Client: The target is para-nitrobenzyl esterase from Actinomycetes: MPGPFLSSALAGDIGAAIAAELGLRATVDDLAGVEPALLTAAGDSVAAGIAARSRRWGTAAHGSILFAPVVDGEVLPVTPWRALADGAGRGVDLLAGHTRDEHRLFAFLGGVLGRVTPEQAATALSIFAPGRYDLAYPEAGPDRLHELVHSDWLFRMPSLHLAEAQVAGGGRAHLYELAWSAPGMGGVLGACHGLDVPLVFGNLTEGQPAMLLGSPPGAGAAELSAQMRSAWTRFAADGDPGWAGYDTAGRLTRVFDDAAAVVPYPEEASRVLWRGHSFDPLPLLDV

The starting minibinder is: SEEEERKRIAKEILDFVDFLFKNERGTTLTSGLFSAMKFFKKLDGDKKKLKEVSEIIIKALKDNPKELFPPGVDAEEKIKELEEKFKELL

Predicted structure:
């Protein structure tokens, strides 16, 4: 699942901020001997104050993104969307997708779920939205708009655009959406970020995934998990997860929910909003 | 039954609290803990249990501030804020 990519300049400034937490310069000589736990703590400290850096770090700060892959012109010469659109993926089958309610877990963790003000929603739209969410989602209140734009910016649209770039470059792609609402915690998290992981790996009763699936997980979770594991193992073996490939005409998408479905991409209003958007590397601002 | 379902969901919330302590730090940790406890109260109105769990959470934060809060975050301030929010919840 692709997230944002950083420019070298932005990544450099973030690295400098982290090194400064340790009283060091962002050089190999200064950092090479530092205990990894100290670097992690320094990074956590920078992350805690990330809002103060929004003028320089832009959407990375607003999205709470401190670490991400860097497009440096060498190891990673272009973004994956650009590379796939240019044909880099022709020899490789692609399976891409997302959950329906990608941001909801983060809204819960941030204390704003069910409490987003109109001002907070308007601010999120001004920062992240490529177009008029109020026109695309005329019935949506502040909580819904806030969740949609965050889900779209970081997760849903990057994944959709990955499949579109692959097809545009002459490759094959399959697209899915996990729309099944996690039953754990009374259903409060919906089809949240990370829900597909325990379903695909089949570890339904152990560790942190269990809090999402219910305790104990119901037959619905087990059946869905079996369907997803079958699709992923078929894809790994044959490049074919068991549904029709994505193209821009049909936009066929496997929806994983209580009932199996293959339909045109279900988040159409968001797809249209983001159609012309480019996920360019995030820049350093105000240098 | 309805009571059994409430107990099951309450346990899931407490498992989520454990997840937060293992995986989150600083402001996200305290915000997530408050969200979890708000939801716990909504499902189980037992003031004694809510108070008991709240006190365990606050003690755990106070016992390990360096591990739970990054250096750029005032742990004492955040714990105090959470404690005050828990009192309002009770």
């Amino acid at each position: 699942m692709p997230g944002p990519f950083l420019s070298s300049a932005l990544a450099g400034d973030i690295g400098a901020a982290i090194a400064a937490e340790l009283g060091l310069r962002a050089t190999v000589d200064d950092l090479a001997g530092v205990e990894p736990a100290l670097l992690t703590a320094a990074g956590d400290s920078v992350a805690a104050g990330i809002a103060a850096r929004s003028r320089r770090w832009g959407t990375a700060a607003h999205g709470s993104i401190l670490f991400a892959p860097v497009v440096d012109g060498e190891v990673l010469p272009v973004t994956p969307w650009r590379a796939l659109a240019d044909g880099a993926g022709r020899g490789v089958d692609l399976l891409a997708g997302h959950t329906r309610d990608e941001h909801r877990l983060f809204a819960f963790l941030g204390g704003v779920l069910g409490r987003v003000t109109p001002e907070q929603a308007a601010t999120a739209l001004s920062i992240f939205a490529p177009g008029r969410y109020d026109l695309a989602y005329p019935e949506a209140g502040p909580d819904r708009l806030h969740e949609l734009v965050h889900s779209d910016w970081l997760f849903r649209m990057p994944s959709l655009h990955l499949a579109e770039a692959q097809v545009a470059g002459g490759g094959r792609a399959h697209l899915y959406e996990l729309a099944w609402s996690a039953p754990g915690m009374g259903g409060v998290l919906g089809a949240c970020h990370g829900l597909d992981v325990p379903l695909v790996f089949g570890n339904l009763t152990e560790g942190q995934p269990a809090m999402l699936l219910g305790s104990p997980p119901g037959a619905g979770a087990a059946e869905l998990s079996a369907q997803m594991r079958s699709a992923w193992t078929r894809f790994a073996a044959d490049g074919d997860p068991g549904w029709a490939g994505y193209d821009t005409a049909g936009r066929l998408t496997r929806v994983f929910d209580d009932a199996a479905a293959v339909v045109p991409y279900p988040e159409e209003a968001s797809r249209v909003l983001w159609r012309g958007h480019s996920f360019d590397p995030l820049p350093l601002l105000d240098v | 039954s309805e009571e059994e379902e409430r107990k099951r969901i309450a346990k899931e919330i407490l498992d989520f609290v454990d997840f937060l302590f293992k995986n989150e730090r600083g402001t996200t940790l305290t915000s997530g803990l408050f969200s979890a406890m708000k939801f716990f109260k909504k499902l189980d109105g037992d003031k004694k249990k809510l108070k008991e769990v709240s006190e365990i959470i606050i003690k755990a934060l106070k016992d390990n501030p360096k591990e739970l809060f990054p250096p750029g975050v005032d742990a004492e301030e955040k714990i105090k804020e959470l404690e005050e929010k828990f009192k309002e919840l009770l």

Consultant: Every structure and binding outcome here is a model's prediction rather than a measurement.

Client: The first candidate is E12Y. Binder Glu12, in helix 1, rests against target Met185 and hydrogen-bonds to its backbone. Is complex formation favoured or disfavoured?

Consultant: Strongly disfavoured, the model predicts, and no reliable pose emerges. Tyrosine's bulky ring probably cannot reproduce that backbone bond. The starting design remains the parent sequence.

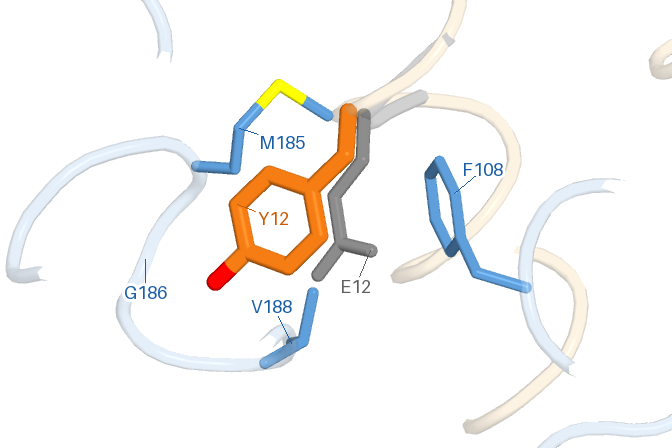
E12Y, with the old binder overlaid on the new pose, shows the old side chain in gray, the new in orange, and target Phe108, Met185, Gly186 and Val188 in blue. In every panel, a dashed line is a polar contact in that particular model; the description keeps to bonds found in a majority of the models.

Client: Binder Ile9, in helix 1, touches target Met185 and Gly186. Is the I9L variant predicted to be worse at binding than the parent sequence?

Consultant: Yes, it is predicted to be far worse, and cannot be placed with confidence. Leucine is similarly hydrophobic but branches differently, so shape seems to matter here.

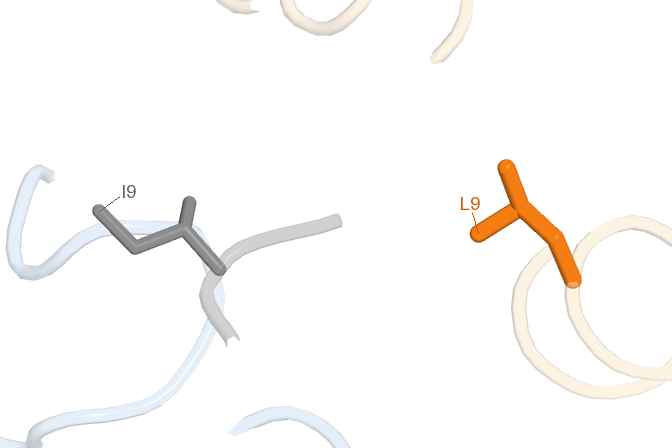
I9L is shown with the old binder overlaid on the new pose.

Client: Binder Phe16, also in helix 1, contacts target Leu105, Phe108, Leu109, Met185 and Met211. Would F16K help or hurt the interaction?

Consultant: Hurt, badly, according to the model, which finds no convincing complex. Lysine presumably sacrifices the ring's packing while bringing a charge into a greasy patch.

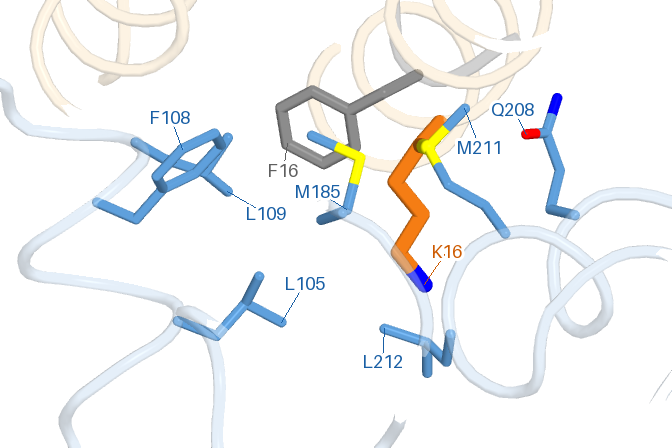
F16K is shown among target Leu105, Phe108, Leu109, Met185 and Met211.

Client: In helix 2, binder Gly32 shares a backbone-to-backbone hydrogen bond with target Leu109. Would the G32Y variant be expected to bind less well?

Consultant: Yes, much weaker binding is predicted, with no dependable pose. The backbones must approach closely to bond, which probably leaves no room for a ring.

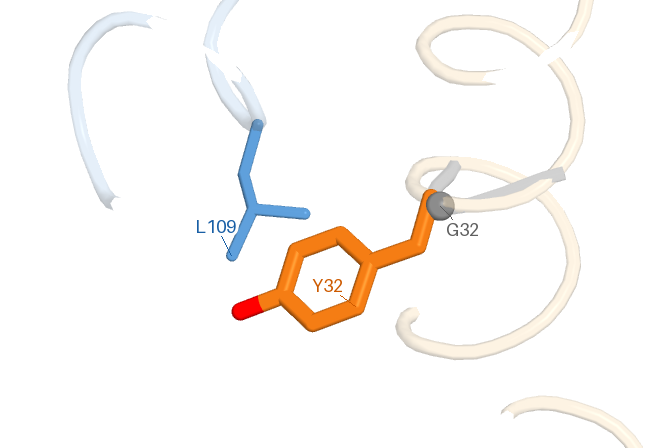
G32Y is shown by target Leu109, with the old binder overlaid on the new pose.

Client: Binder Ala60, in helix 3, has no lasting contact with the target. Is A60R harmful or helpful?

Consultant: Helpful, the prediction suggests. Arg60 makes no lasting contact either, so the interface doesn't explain the gain. A60R joins the parent sequence.

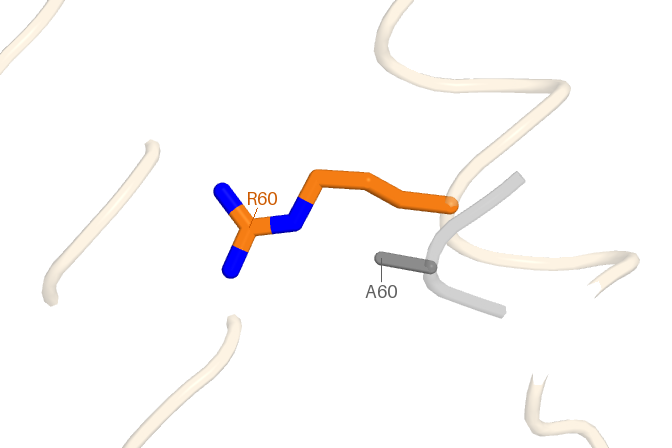
A60R is shown with no target residue nearby.

Client: Binder Glu12 now hydrogen-bonds to the backbones of target Met185 and Ser215, while leaning on Met185. Would you expect E12L to loosen the hold?

Consultant: Yes, the modelled hold loosens greatly, and the pose becomes uncertain. Leucine's side chain cannot form hydrogen bonds, and hydrophobic contact alone seems a poor replacement. Glu12 stays.

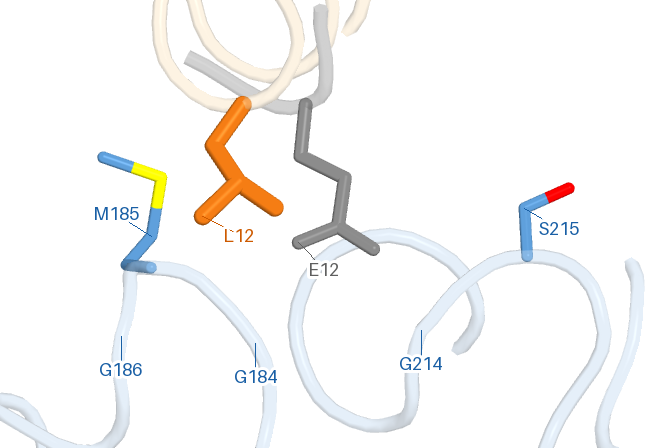
E12L is shown with target Gly184, Met185, Gly186, Gly214 and Ser215.

Client: Gly72, in a binder loop, only grazes target Ser45. Does G72S favour or disfavour complex formation?

Consultant: Neither; predicted formation is about the same. Ser72 settles against target Ser45, but that small contact apparently adds little. The parent sequence keeps glycine.

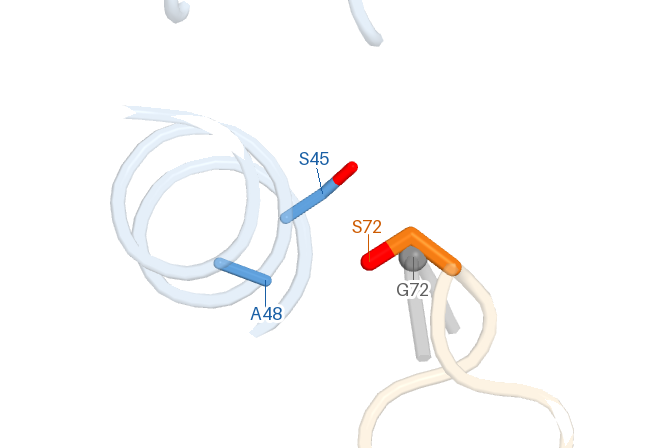
G72S is shown beside target Ser45 and Ala48.

Client: G32W replaces the binder glycine whose backbone bonds to target Leu109. Is this candidate expected to be worse at binding than the parent sequence?

Consultant: Yes, far worse in the model, with no trustworthy placement. Like tyrosine, tryptophan probably forces the backbones apart, though neither tells us whether a small side chain would fit.

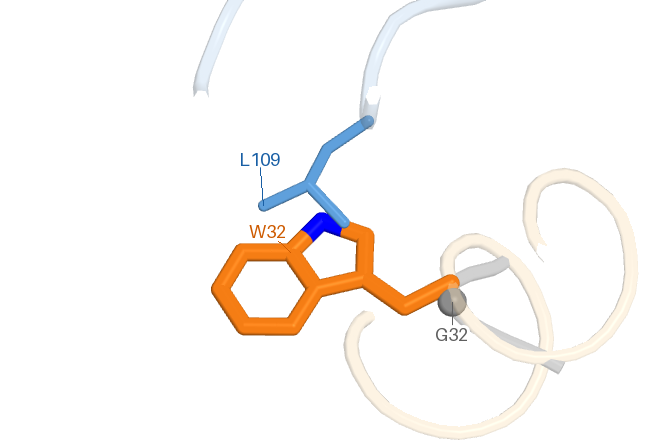
G32W is shown by target Leu109, with the old binder overlaid on the new pose.

Client: Binder Lys38, in helix 2, lies against target Arg115, which is also positively charged. Would K38G help or hurt?

Consultant: It is predicted to help. Gly38 has no persistent target contact, but binder Phe34 now meets target Arg115. Removing lysine probably relieves repulsion and lets the ring approach. K38G is carried forward alongside A60R.

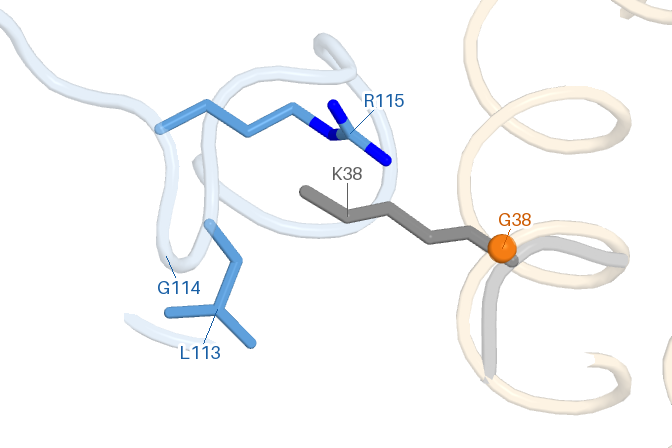
K38G is shown with target Leu113, Gly114 and Arg115.

Client: Binder Ile13, in helix 1, presses on target Met185. Would weaker binding be expected with I13M?

Consultant: Yes, far weaker binding is predicted. Binder Met13 still touches target Met185, so the contacts alone don't explain it. Perhaps flexible methionine offers a less firm surface than branched isoleucine. Ile13 stays.

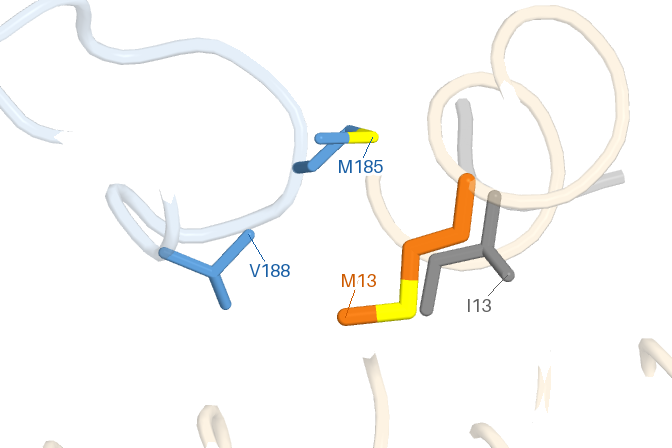
I13M is shown beside target Met185 and Val188.

Client: E12Q puts an amide in place of binder Glu12's carboxylate, which bonds to the backbones of target Met185 and Ser215. Is that harmful or helpful?

Consultant: Neither, apparently; computed binding is comparable. Gln12 keeps the packing and hydrogen bond with target Met185 but loses the bond to Ser215. Given the tyrosine and leucine results, the Met185 bond seems to matter more than the charge. The parent sequence retains Glu12.

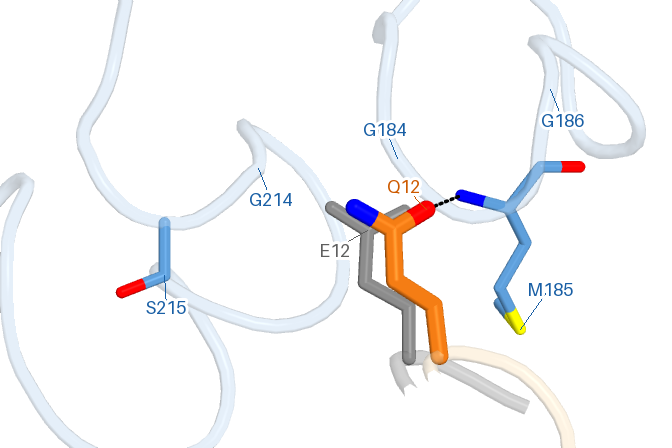
E12Q is shown with target Gly184, Met185, Gly186, Gly214 and Ser215.

Client: Binder Asp44, in helix 2, has no regular partner on the target. Would you expect D44V to loosen the hold?

Consultant: No, it tightens the predicted hold. Val44 has no regular partner either, so any effect is presumably indirect, perhaps from removing a negative charge. D44V enters the parent sequence.

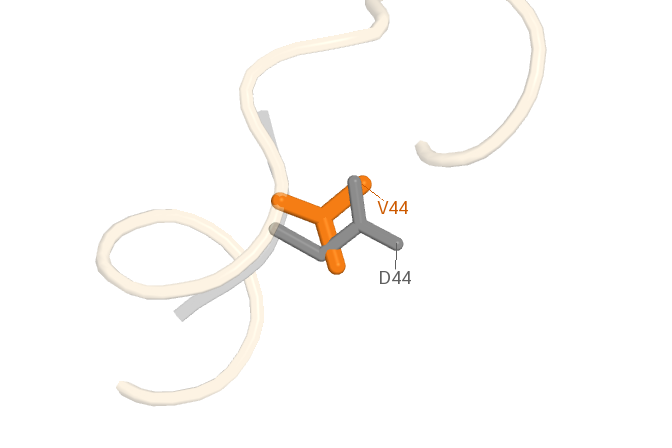
D44V is shown with no target residue nearby.

Client: Binder Arg6, in helix 1, doesn't consistently touch the target. Is complex formation favoured or disfavoured by R6K?

Consultant: Favoured, in the prediction. Lys6 doesn't consistently touch it either, but binder Glu12 gains contact with target Gly184. Helix 1 may sit a little differently, although the cause is uncertain. R6K is kept.

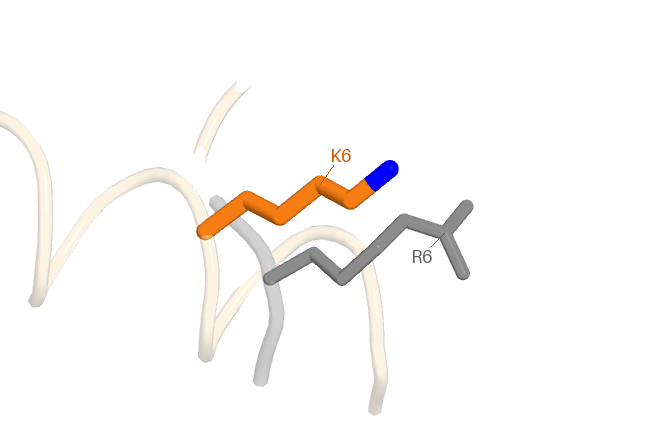
R6K is shown with no target residue nearby.

Client: Binder Phe39, in helix 2, nestles against target Phe108, Leu113 and Val188. Is the F39M variant predicted to be worse at binding than the parent sequence?

Consultant: Yes, its computed binding is much worse. Met39 still reaches target Phe108 and Val188 but loses Leu113. A broad ring probably spans this hydrophobic patch better than a slender chain. Phe39 stays.

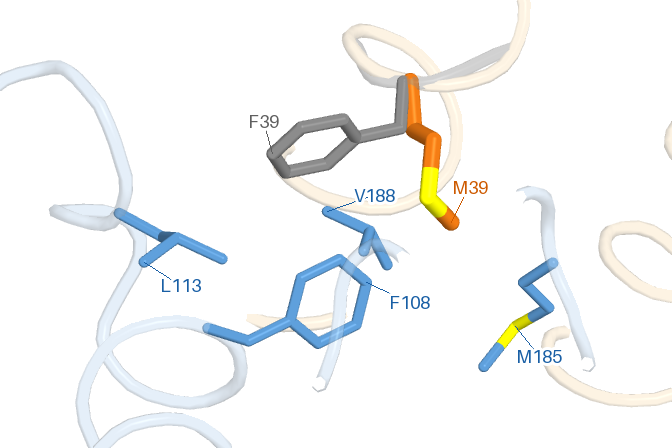
F39M is shown with target Phe108, Leu113, Met185 and Val188.

Client: Which candidate is best overall?

Consultant: R6K+K38G+D44V+A60R, which has a confidently modelled interface and is predicted to bind far better than the start. Its sequence is: SEEEEKKRIAKEILDFVDFLFKNERGTTLTSGLFSAMGFFKKLVGDKKKLKEVSEIIIKRLKDNPKELFPPGVDAEEKIKELEEKFKELL

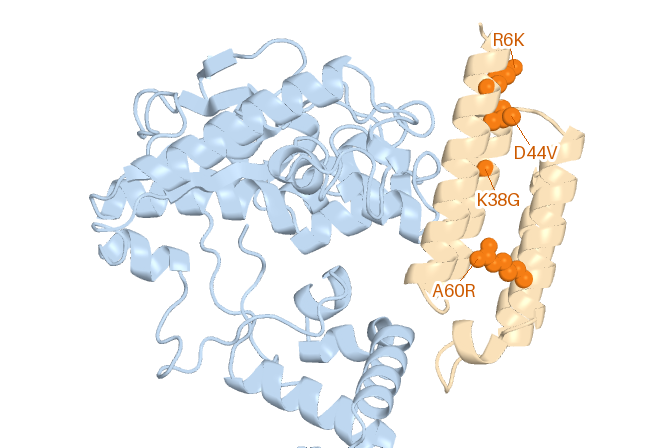
The whole complex shows the target in pale blue and the binder in pale orange, with the side chains of R6K+K38G+D44V+A60R as orange spheres.

Client: What does this target want from a binder?

Consultant: The predictions favour closely fitted hydrophobic side chains: binder Ile9 and Ile13 against target Met185, binder Phe16 against target Phe108, Met185 and Met211, and binder Phe39 across target Phe108, Leu113 and Val188. They also favour hydrogen bonds to the target's backbone, with glutamate or glutamine at binder position 12 reaching target Met185, and binder Gly32 pairing with target Leu109. Binder Ser35 bonds to target Phe108 too, but no candidate tests its importance.

Away from direct contact, the model prefers binder Lys6, Val44 and Arg60, for unclear reasons. It disfavours a positive charge facing target Arg115, lysine at binder position 16, bulky rings at 32, tyrosine or leucine at 12, and even the mild hydrophobic substitutions tried at 9, 13 and 39.